User: The target is the putative Se/S carrier protein-like domain-containing protein from Eubacteriales.

Target sequence: MDYGVITFTSTYGAIYAQKVLRGVADVLTMPVLREISLGCGIAVRFQPEDLDAVRAALAASTLKPGEYAFYGVTGSGGALRAERLP

Starting minibinder: SEEDVEMLGILAKMYIKITKSLINALRNGQEEAKIYDKDETLNFIRGGKRDILKTMKEDIKTATGEEAKRMIKIAKEGIKALNELEKELNAL

This is the structural model for those sequences.
Amino acid sequence: MDYGVITFTSTYGAIYAQKVLRGVADVLTMPVLREISLGCGIAVRFQPEDLDAVRAALAASTLKPGEYAFYGVTGSGGALRAERLP
Amino acid sequence: SEEDVEMLGILAKMYIKITKSLINALRNGQEEAKIYDKDETLNFIRGGKRDILKTMKEDIKTATGEEAKRMIKIAKEGIKALNELEKELNAL
């Protein structure tokens, strides 16, 4: 994947996750990709090499497993593909 | 609570920051930053205004009178800023 994206069931989850990941990985806030959802929302982008650290930090946080999801993203523009990660 | 006031402020600032970035990418023709086209950016702005209002309305239910006044002000200013950004977007 070219980068990872975390989606959230609520905007509070996105804000909290960004705070939890401070010092763990360099992350960026971004709008949810249309390839993942047609709805509006805020997502968090992370580098592929940080996947394990990001997973561990969120699992240790107060966020519940059903409150966020991981996607691997490849390509750009019309060739952009997003795949749900386990 | 005071945390709810802080969180609403962060929410509004986050929508404004992302919206400015999206508009700047569209204005400059940057392919890497063209995650959203103009119509998608418009949807994001409108969704942001709805999210700010919804969040404020929920958090006010458990707020003091002073906290509620602060939340209303934050939401109003955030929505006003997003309205101004929407005008910028439509002018592109």

Expert: All structures and binding outcomes here are predictions, with no experimental measurements behind them.

User: The binder's loop residue Tyr36 rests against target Pro31 and Val32, hydrogen bonding to the latter's backbone. Does the mutant with tyrosine 36 to phenylalanine gain or lose affinity?

Expert: It loses predicted affinity against the start, which stays the best design so far. No reliable binding pose emerges, so the missing hydroxyl is only a possible cause.

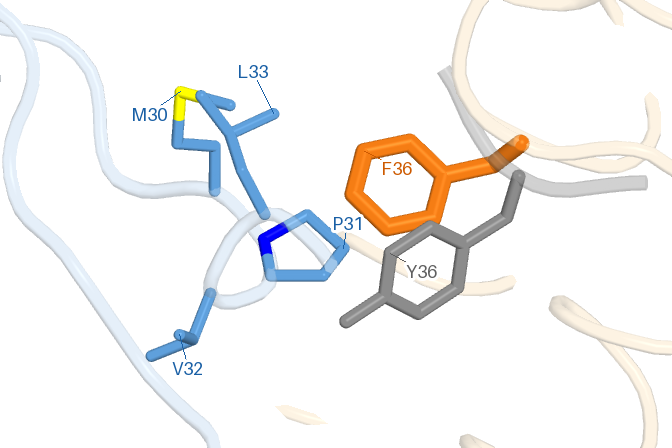
Tyrosine 36 (gray) to phenylalanine (orange), with target Met30, Pro31, Val32 and Leu33 in blue. Only one of the repeated predictions is pictured each time, with dashes for its possible hydrogen bonds; a bond that most other predictions lack is treated as absent in the text.

User: In the binder's third helix, Asp59 hydrogen bonds to target Tyr12. How does aspartate 59 to phenylalanine affect the favourability of binding?

Expert: Computed favourability goes down, and the edit is dropped. The binder's placement is uncertain; a bulky ring may fit poorly here.

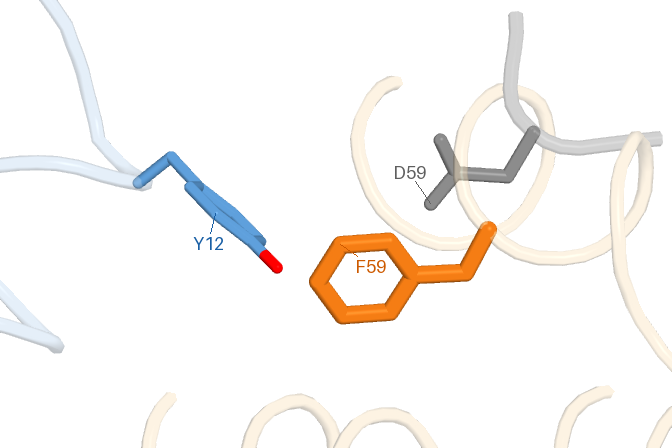
Aspartate 59 to phenylalanine, beside target Tyr12.

User: One mutant combines aspartate 4 to proline, methionine 14 to serine, tyrosine 15 to phenylalanine and phenylalanine 44 to alanine. In the binder's first helix, Asp4 grazes target Tyr12, Met14 meets target Ile15, Thr29 and Ile42, and Tyr15 meets target Ile42. Its third-helix Phe44 touches target Pro31. Is binding stronger?

Expert: No, predicted binding is far weaker, so none is kept. There is no dependable pose. Smaller side chains may cost hydrophobic packing, and proline may disturb the helix, but no single edit can be blamed.

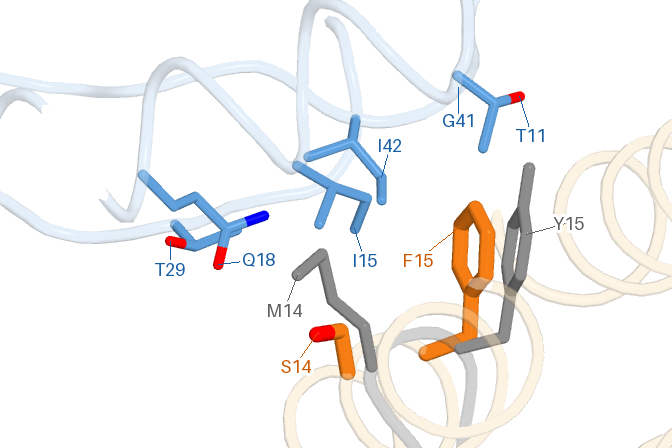
Methionine 14 to serine and tyrosine 15 to phenylalanine, near target Thr11, Ile15, Thr29 and Ile42.

User: Does aspartate 59 to serine, at the position bonded to target Tyr12, strengthen or weaken the complex?

Expert: Neither, as modelled, and Asp59 stays. Serine makes no lasting target contact, suggesting that the hydrogen bond is dispensable and that phenylalanine suffers from its bulk or hydrophobicity.

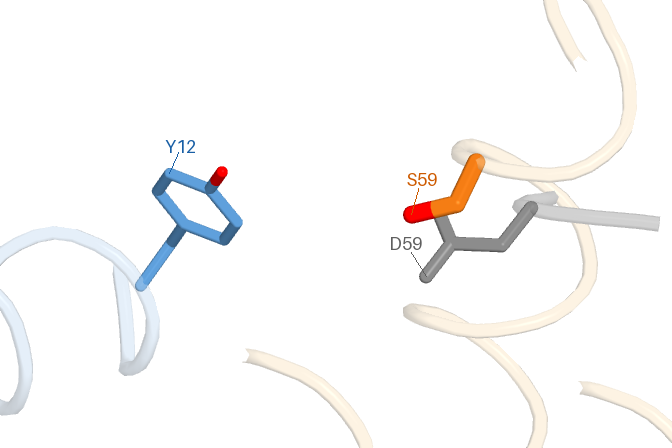
Aspartate 59 to serine, beside target Tyr12.

User: Binder Tyr15 lies against target Ile42. Does tyrosine 15 to leucine gain or lose affinity?

Expert: It loses predicted affinity, so the start still leads. The pose is unresolved, but leucine may lack the reach or polar tip this position needs.

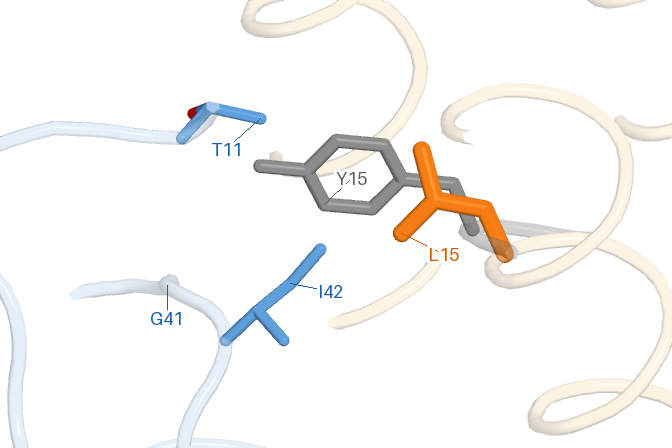
Tyrosine 15 to leucine, near target Thr11, Gly41 and Ile42.

User: Leu11, in the binder's first helix, contacts target Thr11. How does leucine 11 to methionine affect the favourability of binding?

Expert: It goes up in the predictions, making this the best design so far. Met11 reaches target Tyr12 as well as Thr11. Elsewhere, binder Tyr15 gains a hydrogen bond to target Thr11, and binder Ile35 and Phe44 meet target Leu33 and Ile42, respectively. A flexible, unbranched chain may let the interface settle closer.

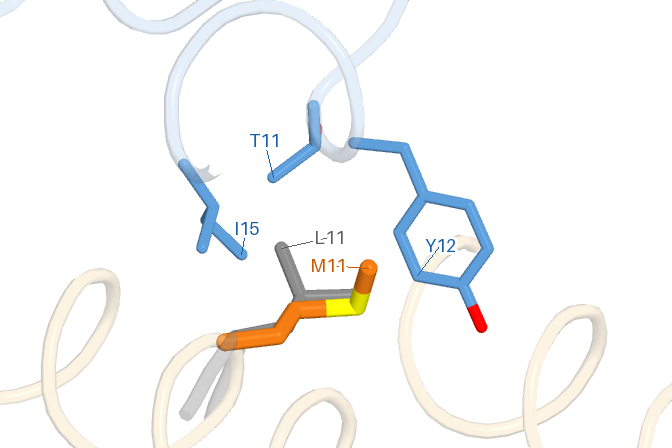
Leucine 11 to methionine, near target Thr11, Tyr12 and Ile15.

User: Binder Met14 sits among target Ile15, Thr29 and Ile42. Does adding methionine 14 to leucine bring stronger binding?

Expert: Yes, stronger binding is predicted, and the edit joins Met11. Leu14 touches target Ile15 and Thr29 but not Ile42, so added contact does not explain the gain. Perhaps leucine gives up less flexibility on binding this largely hydrophobic patch.

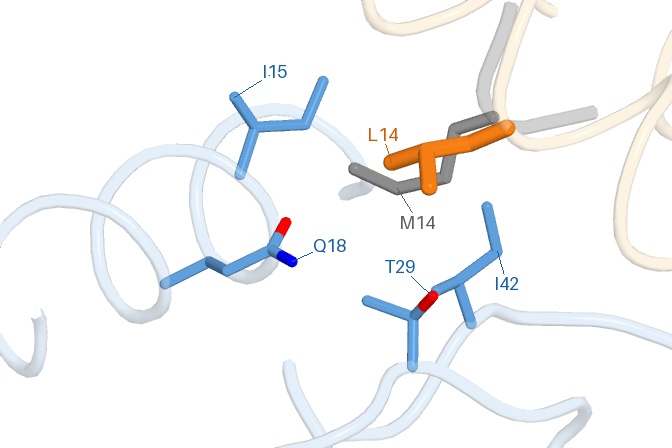
Methionine 14 to leucine, near target Ile15, Gln18, Thr29 and Ile42.

User: Binder Tyr36 still contacts target Pro31 and Val32, with its backbone hydrogen bond. On this background, does tyrosine 36 to phenylalanine strengthen or weaken the complex?

Expert: It strengthens the modelled complex and is kept. Phe36 gives up the hydrogen bond and lies against hydrophobic target Met30, Pro31 and Leu33. Since the same edit hurts the starting design, the first-helix edits may alter how this loop sits.

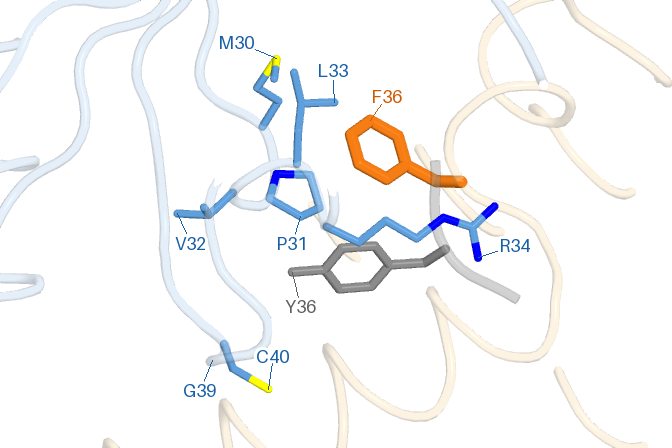
Tyrosine 36 to phenylalanine, near target Met30, Pro31, Val32 and Leu33.

User: Another mutant combines methionine 11 to glutamate, glutamate 40 to isoleucine, aspartate 51 to glutamate and threonine 55 to aspartate. Binder Met11 touches target Thr11 and Tyr12. In the binder's third helix, Glu40 forms a salt bridge with target Arg34, Asp51 hydrogen bonds to target Thr11, and Thr55 meets target Tyr12. Is affinity gained or lost?

Expert: Predicted affinity is gained, and all four carry forward. Each position keeps its partners, though Ile40 leans on target Arg34 without a salt bridge. Binder Ile35 and Asp59 gain packing against target Leu80 and Tyr12, respectively. That may help, but no edit can be credited alone.

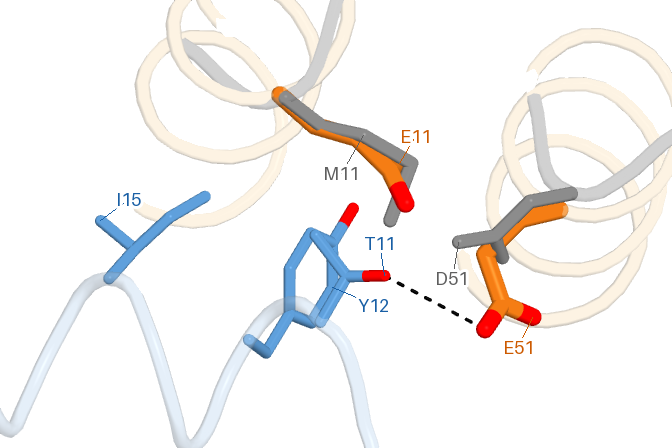
Methionine 11 to glutamate and aspartate 51 to glutamate, near target Thr11, Tyr12 and Ile15.

User: Leu8, in the binder's first helix, only brushes target Tyr12. How does leucine 8 to valine affect the favourability of binding?

Expert: Computed favourability is essentially unaffected, so Leu8 stays. Valine also just skims target Tyr12, and although binder Ile18 picks up target Met30, position 8 seems peripheral.

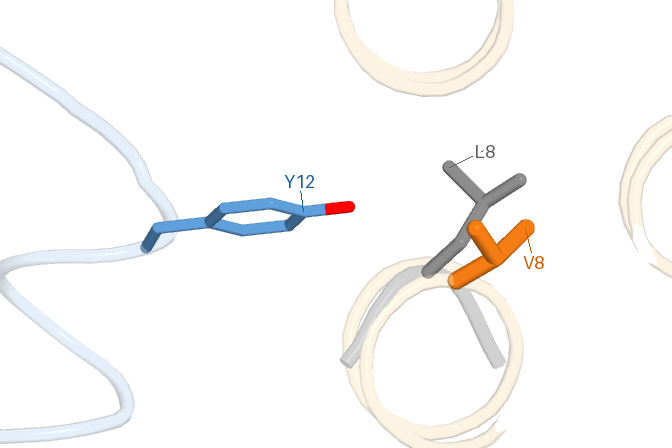
Leucine 8 to valine, beside target Tyr12.

User: Ile35, in the binder's second helix, now rests on target Gly77 and Leu80. Does isoleucine 35 to serine bring stronger binding?

Expert: No, predicted binding weakens, and the edit is dropped. Ser35 holds no consistent target contact, probably being too small and polar for this surface.

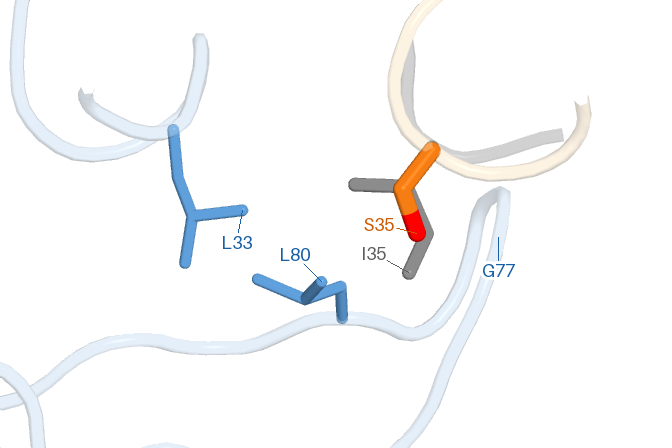
Isoleucine 35 to serine, near target Leu33, Gly77 and Leu80.

User: In the best design so far, Leu14 contacts target Thr29 and Ile42. Does leucine 14 to phenylalanine strengthen or weaken the complex?

Expert: It greatly weakens the modelled complex, so Leu14 stays. The ring meets target Ile15, Gln18 and Thr29, while binder Ile18 loses target Ile42 and binder Ile35 loses target Leu80. Its bulk may wedge the surfaces apart.

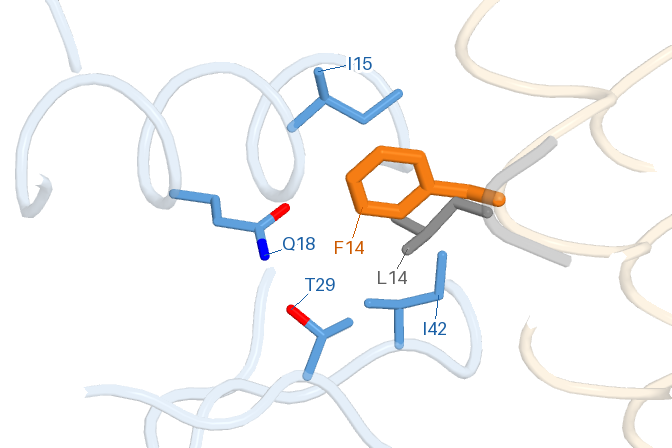
Leucine 14 to phenylalanine, near target Ile15, Gln18, Thr29 and Ile42.

User: Binder Phe44 covers target Pro31 and Ile42. Does phenylalanine 44 to tyrosine gain or lose affinity?

Expert: It loses a great deal of predicted affinity and is set aside. Tyr44 retains target Pro31 but loses Ile42. This hydrophobic spot may offer a hydroxyl neither room nor a partner.

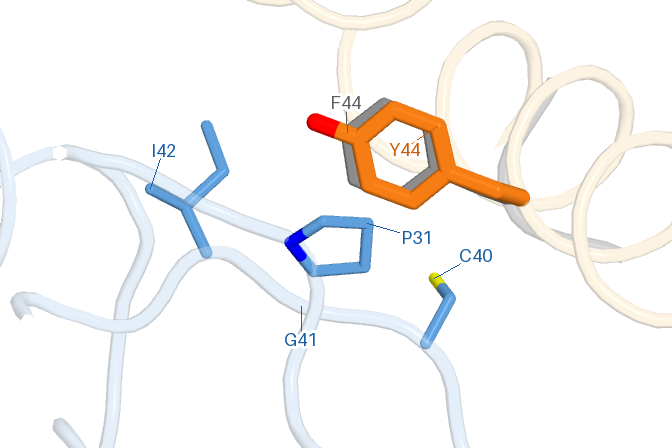
Phenylalanine 44 to tyrosine, near target Pro31, Cys40, Gly41 and Ile42.

User: Binder Phe36 touches target Met30, Pro31 and Leu33. How does phenylalanine 36 to tyrosine affect the favourability of binding?

Expert: It is about unchanged in the predictions, and Phe36 stays. Tyrosine touches target Pro31 and Leu33 and hydrogen bonds to the Pro31 backbone, perhaps offsetting the lost Met30 contact. The preferred ring apparently depends on the surrounding design.

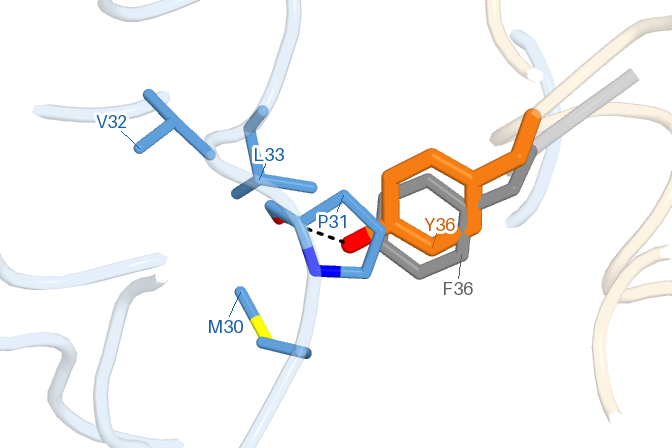
Phenylalanine 36 to tyrosine, near target Met30, Pro31, Val32 and Leu33.

User: Does isoleucine 35 to threonine, at the position resting on target Gly77 and Leu80, bring stronger binding?

Expert: No, predicted binding roughly matches the best design so far, which keeps Ile35. Threonine only grazes target Leu33 and Leu80, while binder Glu51 gains packing against target Thr11. Threonine's branched shape, shared with isoleucine, may explain why it is tolerated where serine is not.

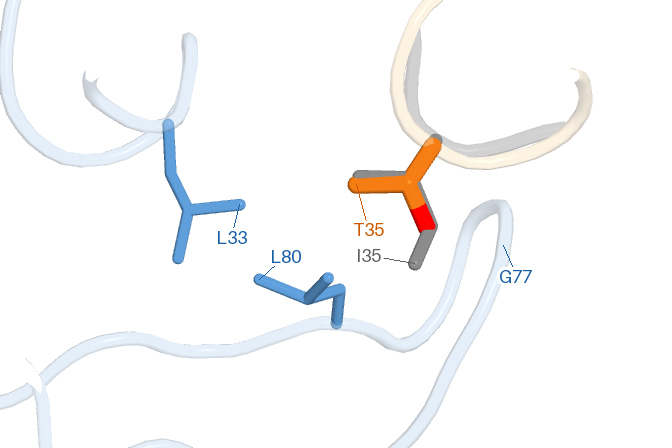
Isoleucine 35 to threonine, near target Leu33, Gly77 and Leu80.

User: Binder Glu11 lies along target Thr11 and Tyr12. Does glutamate 11 to tryptophan strengthen or weaken the complex?

Expert: It sharply weakens the modelled complex, so Glu11 stays. No trustworthy pose shows why, but the large, rigid ring may not fit where slender chains do.

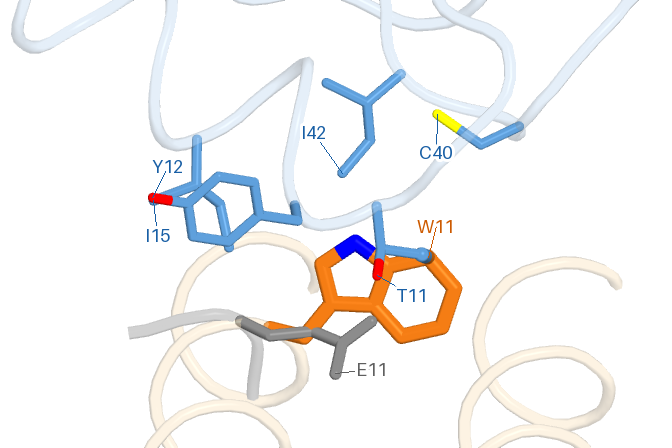
Glutamate 11 to tryptophan, near target Thr11, Tyr12, Ile15 and Ile42.

User: Which design is best overall?

Expert: The one carrying Glu11, Leu14, Phe36, Ile40, Glu51 and Asp55. It is predicted to bind far better than the start, with a confidently modelled interface.

Its sequence: SEEDVEMLGIEAKLYIKITKSLINALRNGQEEAKIFDKDITLNFIRGGKREILKDMKEDIKTATGEEAKRMIKIAKEGIKALNELEKELNAL

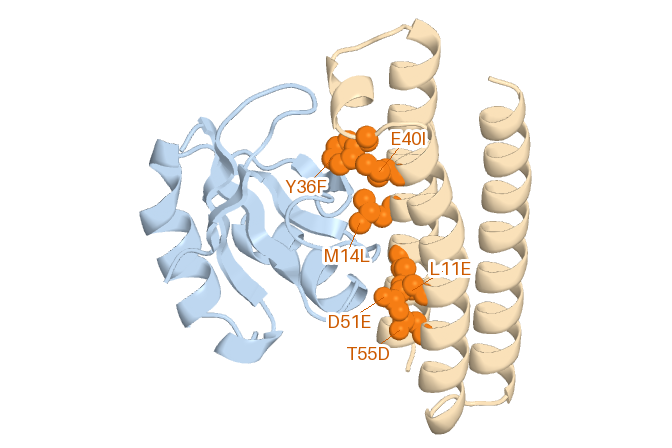
The whole final complex, with the target pale blue, the binder pale orange and side chains that differ from the start as orange spheres.

User: What does this target want from a binder?

Expert: The predictions favour a hydrophobic centre, with binder Leu14, Ile18, Leu22 and Phe44 covering target Thr29, Pro31 and Ile42. Alongside, they favour an aromatic ring at binder position 36, with phenylalanine or tyrosine depending on context, and branched isoleucine or threonine at 35.

Around target Thr11 and Tyr12, they favour a slender chain at binder position 11, either methionine or glutamate with its companion edits, while binder Tyr15 and Glu51 hydrogen bond to target Thr11. Binder positions 8 and 59 tolerate smaller residues.

In the binder, the predictions argue against large rings at 11, 14 and 59, tyrosine at 44, leucine at 15 and serine at 35.